Minibinder design against a DUF2237 domain-containing protein from Betaproteobacteria bacterium

Target sequence: MVCIQATAEFLEFSKSRGNDLSTPVDDFGFPGLKPGDRWCLCALRWKEALEAGHAPRVVLTSTHEAVLNYVNLSDLKPYALDLS

Starting binder sequence: QSFLEIADRFRRELKKVMPTVEIKAKLRGKQPLFKVYDKRTDRDWMVSASENENGKLIAGAIGKPEKVDLEDMEIAYDIFARVINQ

Computed backbone of the complex, before any changes:
Amino acid sequence: MVCIQATAEFLEFSKSRGNDLSTPVDDFGFPGLKPGDRWCLCALRWKEALEAGHAPRVVLTSTHEAVLNYVNLSDLKPYALDLS
Amino acid sequence: QSFLEIADRFRRELKKVMPTVEIKAKLRGKQPLFKVYDKRTDRDWMVSASENENGKLIAGAIGKPEKVDLEDMEIAYDIFARVINQ
């Protein structure tokens, strides 16, 4: 899992790839992501966005180490919100 | 394989390792959606399947940072990914 800060660009890209994160699911209490929201999602969907040039920023301190099975740390660091 | 078969297998397999979860299932169009709620911890997240350009089902997961345990989210995702590839 990778924790992200959503952008309109990422949400539109993700929906176009069949991963609709924007549309609410009311009976599940799922509000749909909006730009600026922080959520955690599967690392493969973030990798897909990275390869397409639409990756959102990431919160590394909230991200599971298993993300490194799919991407290198050098891919994540430029997108980190929580590195100084 | 059908939505009902996926739902039944996912419930059975996930409860083997997380016996306190409750799972809601629905179709949004043809897309399976599942809410996983663990009553022991009061945590919840979603898993879903979507179809790639080759017609293969791809597992997805989404959860709020304050409402998830990332280890549990990974376990549920891995189980679901195996179930949809049966």
């Amino acid at each position: 899992m990778v924790c992200i800060q959503a952008t309109a660009e990422f949400l539109e890209f993700s929906k176009s790839r069949g991963n609709d994160l924007s549309t609410p699911v009311d009976d599940f209490g799922f509000p749909g992501l909006k730009p600026g929201d922080r959520w955690c999602l599967c690392a493969l969907r973030w990798k897909e966005a990275l390869e397409a040039g639409h990756a959102p920023r990431v919160v590394l301190t909230s991200t599971h180490e298993a993300v490194l099975n799919y991407v290198n740390l050098s891919d994540l660091k430029p997108y980190a919100l929580d590195l100084s | 394989q059908s939505f009902l078969e996926i739902a039944d297998r996912f419930r059975r397999e996930l409860k083997k390792v997380m016996p306190t979860v409750e799972i809601k299932a629905k179709l949004r169009g043809k897309q399976p959606l599942f809410k996983v709620y663990d009553k022991r911890t009061d945590r919840d997240w979603m898993v879903s399947a979507s179809e790639n350009e080759n017609g293969k089902l791809i597992a997805g997961a989404i959860g709020k940072p304050e409402k998830v345990d990332l280890e549990d989210m990974e376990i549920a995702y891995d189980i679901f990914a195996r179930v949809i590839n049966q």

All structures and outcomes here are a model's predictions about the interface, and none is a laboratory measurement.

Candidate 1. The first substitution is F34R, in the binder's second strand, where the phenylalanine only grazes target F28. The predicted effect is negative, and the starting design remains the current lead. Arginine makes no more of that contact, while binder E71 loses its hydrogen bond to target H64. The aromatic ring may serve the binder's own fold more than the interface.

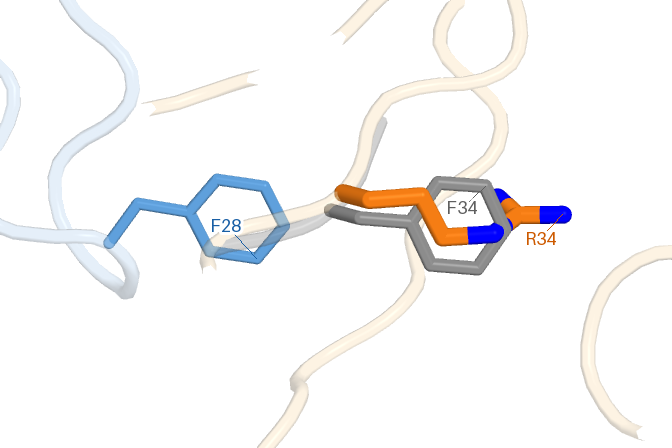
F34R beside target F28, with the old side chain in gray, the new one in orange and target residues in blue. These views use one predicted model apiece and draw its polar contacts as dashes; the text goes by what most predictions agree on, which may be fewer bonds.

Candidate 2. P65E, V68I and I75R are made together. Binder P65, in the loop after the fourth strand, rests on target R38, W39 and C40, while V68 in that loop and I75 in the second helix have no stable target contact. This candidate is more likely to bind, by the model, and becomes the current lead. E65 forms a backbone hydrogen bond with target R38 and also hydrogen-bonds to target S62. I68 reaches target C40, and R75 stays off the interface. Unlike proline, glutamate has a backbone NH to donate, which may extend the strand pairing, though no single substitution can take the credit.

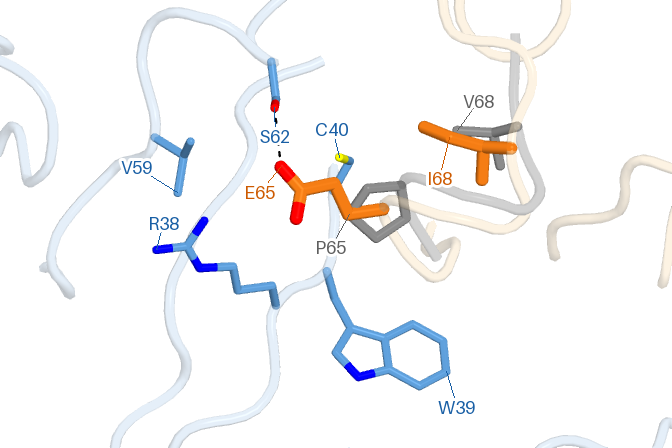
P65E and V68I with target R38, W39, C40, V59 and S62.

Candidate 3. L70Q replaces a leucine in the binder's second helix that packs against target M1, T63 and H64. It is expected to reduce affinity and is dropped. Glutamine stays against H64 and hydrogen-bonds to the backbone of target S62, but lets go of M1 and T63. The polar contact apparently does not repay the lost nonpolar packing.

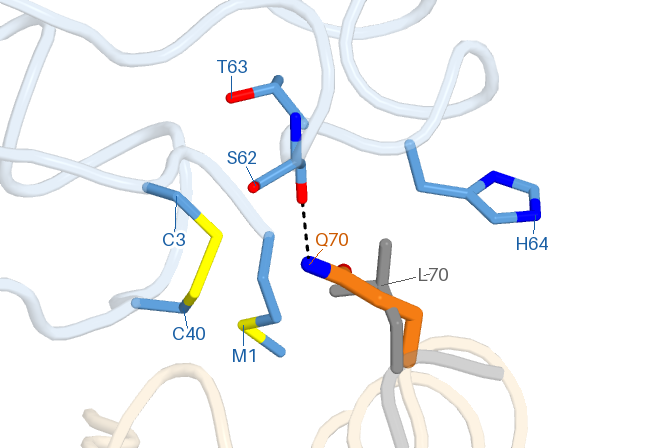
L70Q with target M1, C3, C40, S62, T63 and H64.

Candidate 4. A25Y enlarges a residue in the binder's first strand that has only marginal contact with target F28. The predicted effect is negative, so A25 stays. Tyrosine gains no real packing, and the neighboring binder K24 loses its hydrogen bond to the backbone of target D27. The larger ring may nudge the strand out of position.

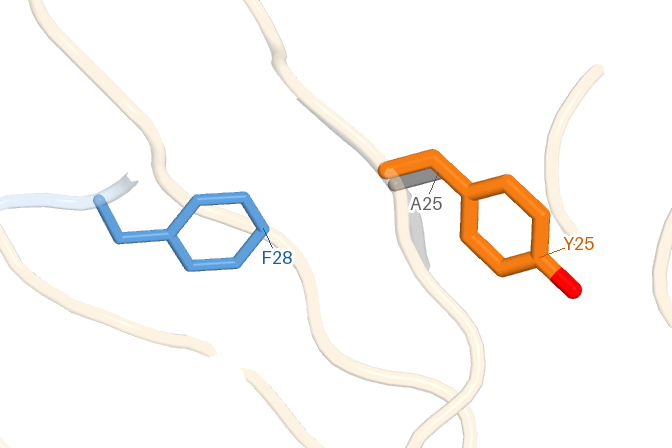
A25Y beside target F28.

Candidate 5. R28E, F34S and A61I alter the binder's sheet. R28 hydrogen-bonds to the backbone of target D20 and T23, F34 skims target F28, and A61 lies against target M1. The set is expected to reduce affinity sharply and is discarded. I61 adds packing and a backbone hydrogen bond with target C42, but E28 has no lasting contact, and binder K24 and K26 each lose a contact with target D27. Glutamate cannot donate hydrogen bonds to backbone carbonyls as arginine does, which is one plausible cause among the three changes.

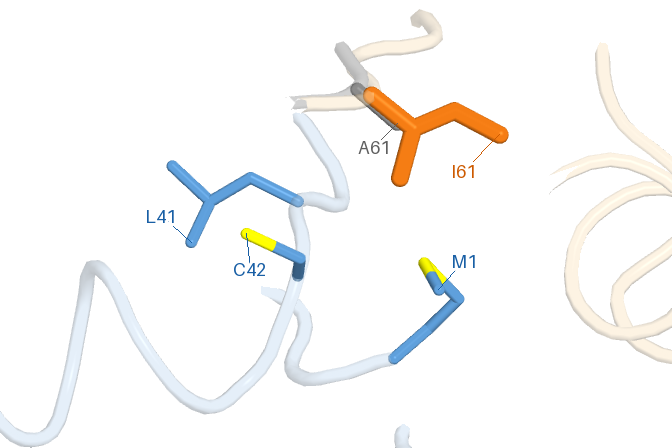
A61I with target M1, L41 and C42.

Candidate 6. This candidate combines I62V, E65P and L70Q. Binder I62, in the fourth strand, sits in a hydrophobic pocket of target L21, F30, L33, W39 and L41. E65 hydrogen-bonds to target R38 and S62, and L70 covers target M1, T63 and H64. By the model, the result is less likely to bind, and the current lead stands. Valine only brushes the pocket, proline gives up the hydrogen bonds, and glutamine loses T63. An underfilled pocket probably costs something, but L70Q is already unfavorable alone.

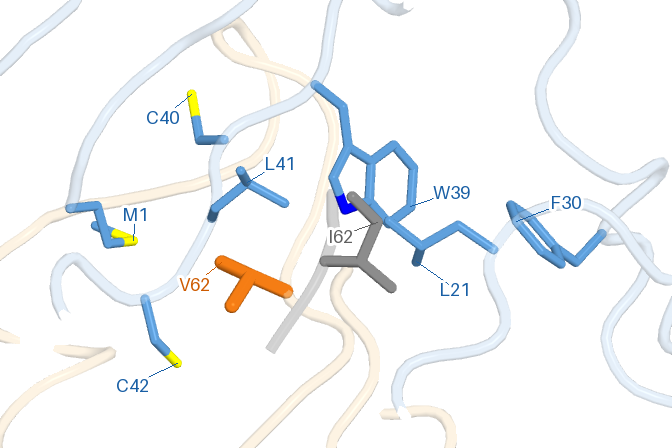
I62V with target M1, L21, F30, W39, C40, L41 and C42.

Candidate 7. The substitutions are L33F, A59K and I62L. Binder L33 touches target V25, A59 hardly reaches target C42, and I62 fills the hydrophobic pocket. The predicted effect is strongly negative, and none is kept. F33 adds contact with target F28, L62 loses target L41, and K59 lies loosely by target C42 and R45. Placing lysine near that arginine may be repulsive, and leucine may suit the strand and pocket less well than β-branched isoleucine.

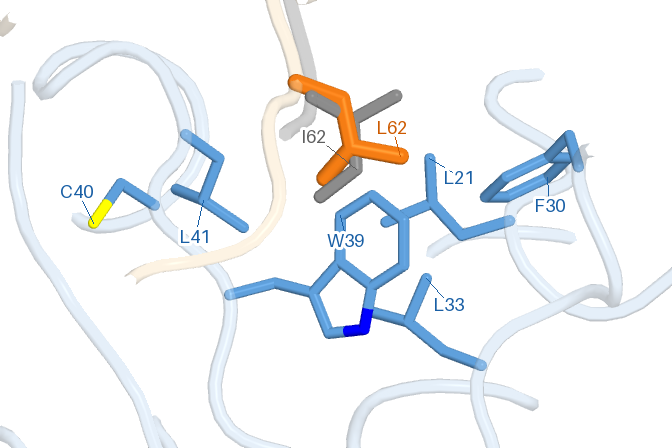
I62L with target L21, F30, L33, W39, C40 and L41.

Candidate 8. K67M, L70H and E74D come next. Binder K67 is a loop residue with no steady target contact, and L70 packs on target M1, T63 and H64. E74, a helical turn further on, hydrogen-bonds to the backbone of target M1 and lies against M1, H64 and A66. The candidate is much less likely to bind, by the model, and is set aside. M67 remains uninvolved, H70 trades M1 and T63 for target C40 and a hydrogen bond to the target S62 backbone, and D74 keeps its hydrogen bond but none of its packing. Aspartate may be too short to do both jobs.

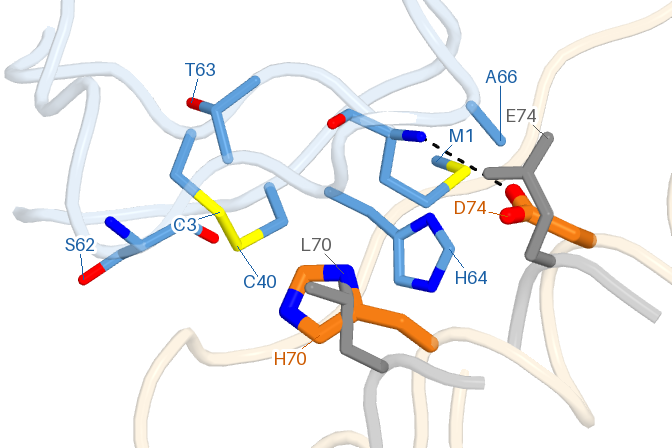
L70H and E74D with target M1, C3, C40, S62, T63, H64 and A66.

Candidate 9. L33R, I62F and E65D change the binder residues that touch target V25, fill the pocket and hydrogen-bond to target R38 and S62, respectively. A large reduction in affinity is expected, so the current lead is unchanged. R33 leaves V25 and bonds to the backbone of target D20, a contact that binder R28 loses. F62 no longer touches target L33, and D65 keeps the backbone bond to R38 but misses S62. Competing arginines, a poorly fitting ring and a shortened acid could each contribute.

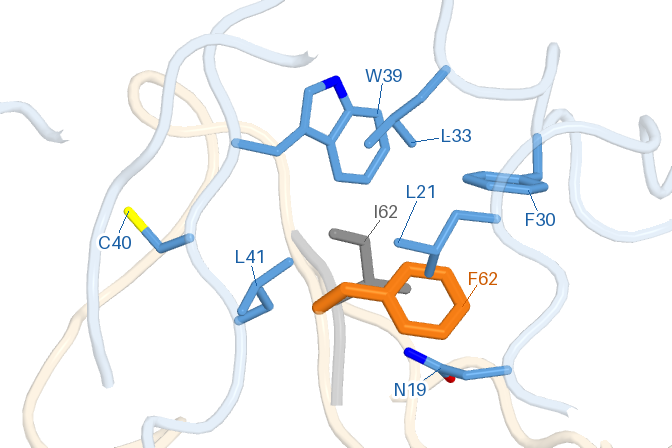
I62F with target N19, L21, F30, L33, W39, C40 and L41.

Candidate 10. K35F, S50Q and L70T are tried together. Binder K35 lies along target F28 and hydrogen-bonds to its backbone, S50 in the third strand hydrogen-bonds to target R45, and L70 packs on target M1, T63 and H64. The predicted effect is large and negative, and all three are dropped. Q50 keeps its bond and adds packing on target N19 and R45, but F35 cannot make lysine's hydrogen bond and T70 touches only H64. Those losses probably outweigh the gain.

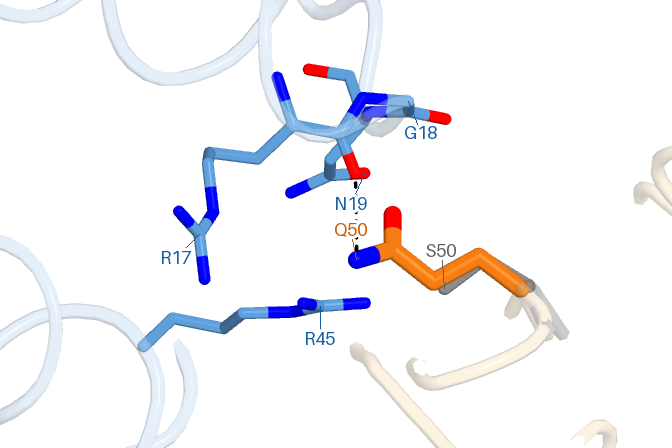
S50Q with target R17, G18, N19 and R45.

Candidate 11. G60S adds a small side chain in the binder's fourth strand, where glycine scarcely touches target C42. It is expected to enhance affinity and is carried forward in the current lead. Serine hydrogen-bonds to target R45, and binder A61 gains a backbone hydrogen bond with C42. Serine may also steady the strand, being less flexible than glycine. The A61 bond appears in several rejected candidates too, so it is unlikely to be the whole explanation.

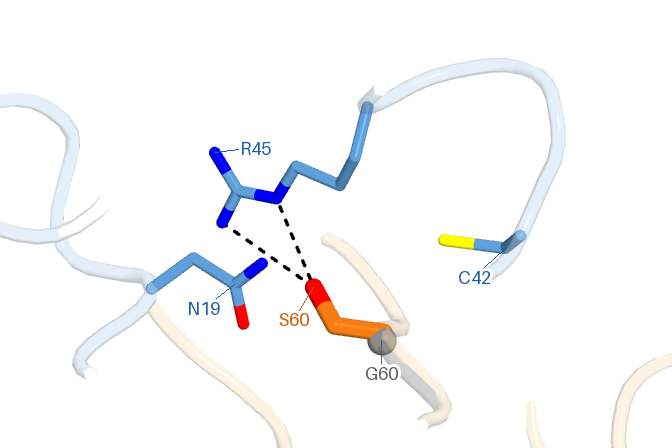
G60S with target N19, C42 and R45.

Candidate 12. This set is K35E, L70F and Y77F. Binder K35 hydrogen-bonds to the target F28 backbone, L70 meets target M1, T63 and H64, and Y77 in the second helix rests on target M1 and C42. By the model, the candidate is far less likely to bind, and it is not kept. F70 spreads onto target C3, C40 and S62, and F77 keeps tyrosine's contacts. However, E35 loses the hydrogen bond, and binder E71 comes away from H64. The larger ring may crowd the helix, and a new acid near target D27 may be unfavorable.

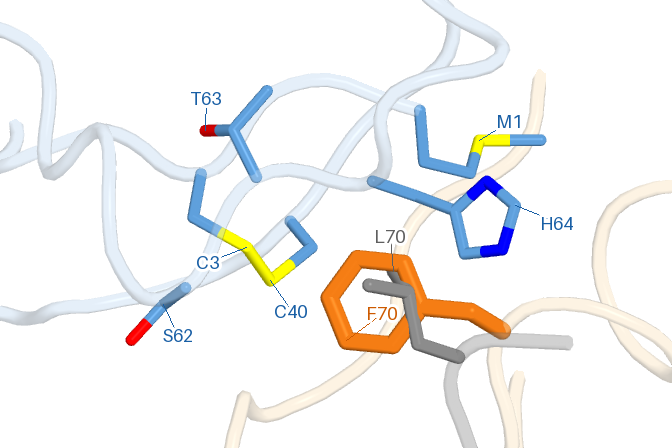
L70F with target M1, C3, C40, S62, T63 and H64.

Candidate 13. E74M replaces the binder glutamate that hydrogen-bonds to the target M1 backbone and packs on M1, H64 and A66. The predicted effect is negative, so E74 stays. Methionine still touches M1 and H64 but loses the hydrogen bond and A66, and binder A61 loses its contacts with target M1 and C42. Similar length without the carboxylate seems insufficient.

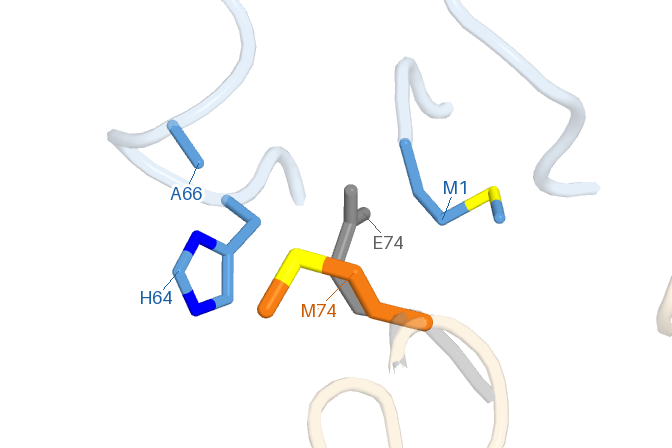
E74M with target M1, H64 and A66.

Candidate 14. Y77F, now alone, removes the hydroxyl from the binder ring that lies against target M1 and C42. The model makes this candidate less likely to bind, and tyrosine is retained. Phenylalanine packs on the same residues, so the contacts do not explain the result.

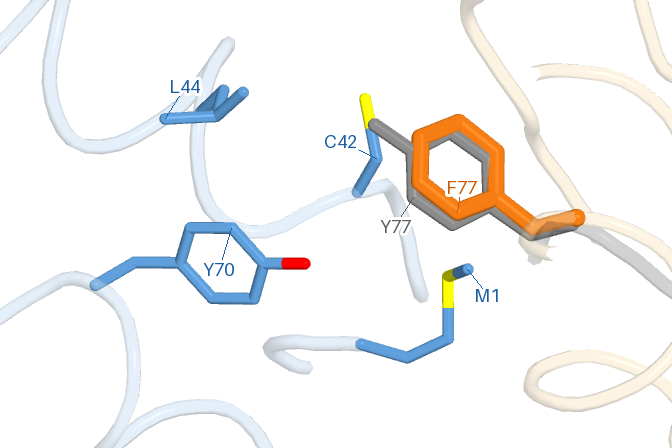
Y77F with target M1, C42, L44 and Y70.

Candidate 15. E74K reverses the charge of the binder residue that holds the target M1 backbone and touches H64 and A66. It is expected to reduce affinity greatly and is rejected. Lysine keeps only A66. M1 begins the modelled target chain, so its amino end may attract a carboxylate and repel lysine, which would fit the milder penalty for neutral methionine.

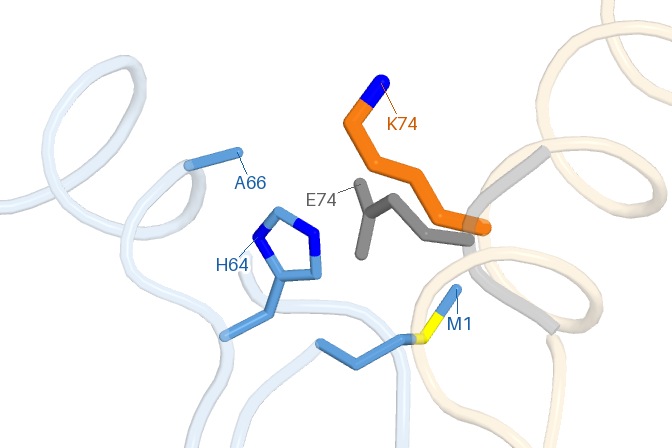
E74K with target M1, H64 and A66.

Candidate 16. E71S, M73V and E74H all fall in the binder's second helix. E71 hydrogen-bonds to target H64, M73 packs on target M1, and E74 engages target M1, H64 and A66. The predicted effect is strongly negative, and the current lead holds. V73 still touches M1, but S71 barely reaches H64, H74 merely grazes target Y70, and binder Y77 loses M1. Removing both acids probably loosens this helix from the target.

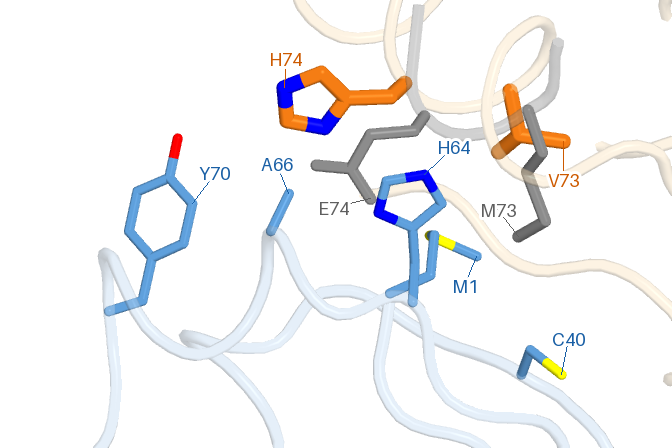
E74H and M73V with target M1, C40, H64, A66 and Y70.

The best design overall is candidate 11, which carries G60S, P65E, V68I and I75R. Its interface is confidently predicted, and by the model it is far more likely to bind than the starting design.

Final binder sequence: QSFLEIADRFRRELKKVMPTVEIKAKLRGKQPLFKVYDKRTDRDWMVSASENENGKLIASAIGKEEKIDLEDMERAYDIFARVINQ

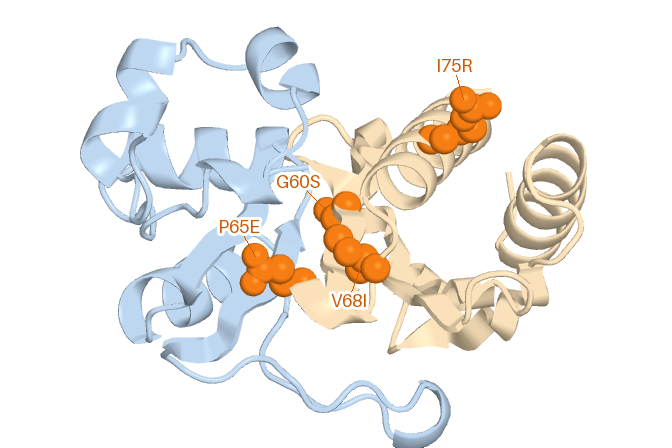
The final complex, with the target in pale blue, the binder in pale orange and side chains that differ from the start as orange spheres.

The predictions favor a binder whose fourth strand and following loop pair with the target backbone at R38, C40 and C42, through binder E65, G63 and A61. Isoleucine at binder position 62 fills the pocket beside target W39, and valine, leucine and phenylalanine each fit it less completely, though all were tried only in combinations. A small hydrogen-bonding side chain at binder position 60 suits target R45. E65 and I68 add contacts around target S62 and C40, but are supported only as a group with R75.

Against target M1 and H64, the predictions favor a binder helix with leucine at 70, tyrosine at 77 and glutamate at 74, and the preferred designs also keep E71. Across the sheet, binder K24, K26, R28 and K35 supply long, positively charged hydrogen-bond donors for the target stretch from D20 to F28.

The changes to avoid, by the model, are loss or reversal of the charge at binder position 74, a polar replacement for L70, extra bulk at A25 and a charge in place of F34. Acids at binder positions 28 and 35 are also suspect, and added contacts are no guarantee of better predicted binding when existing ones are lost.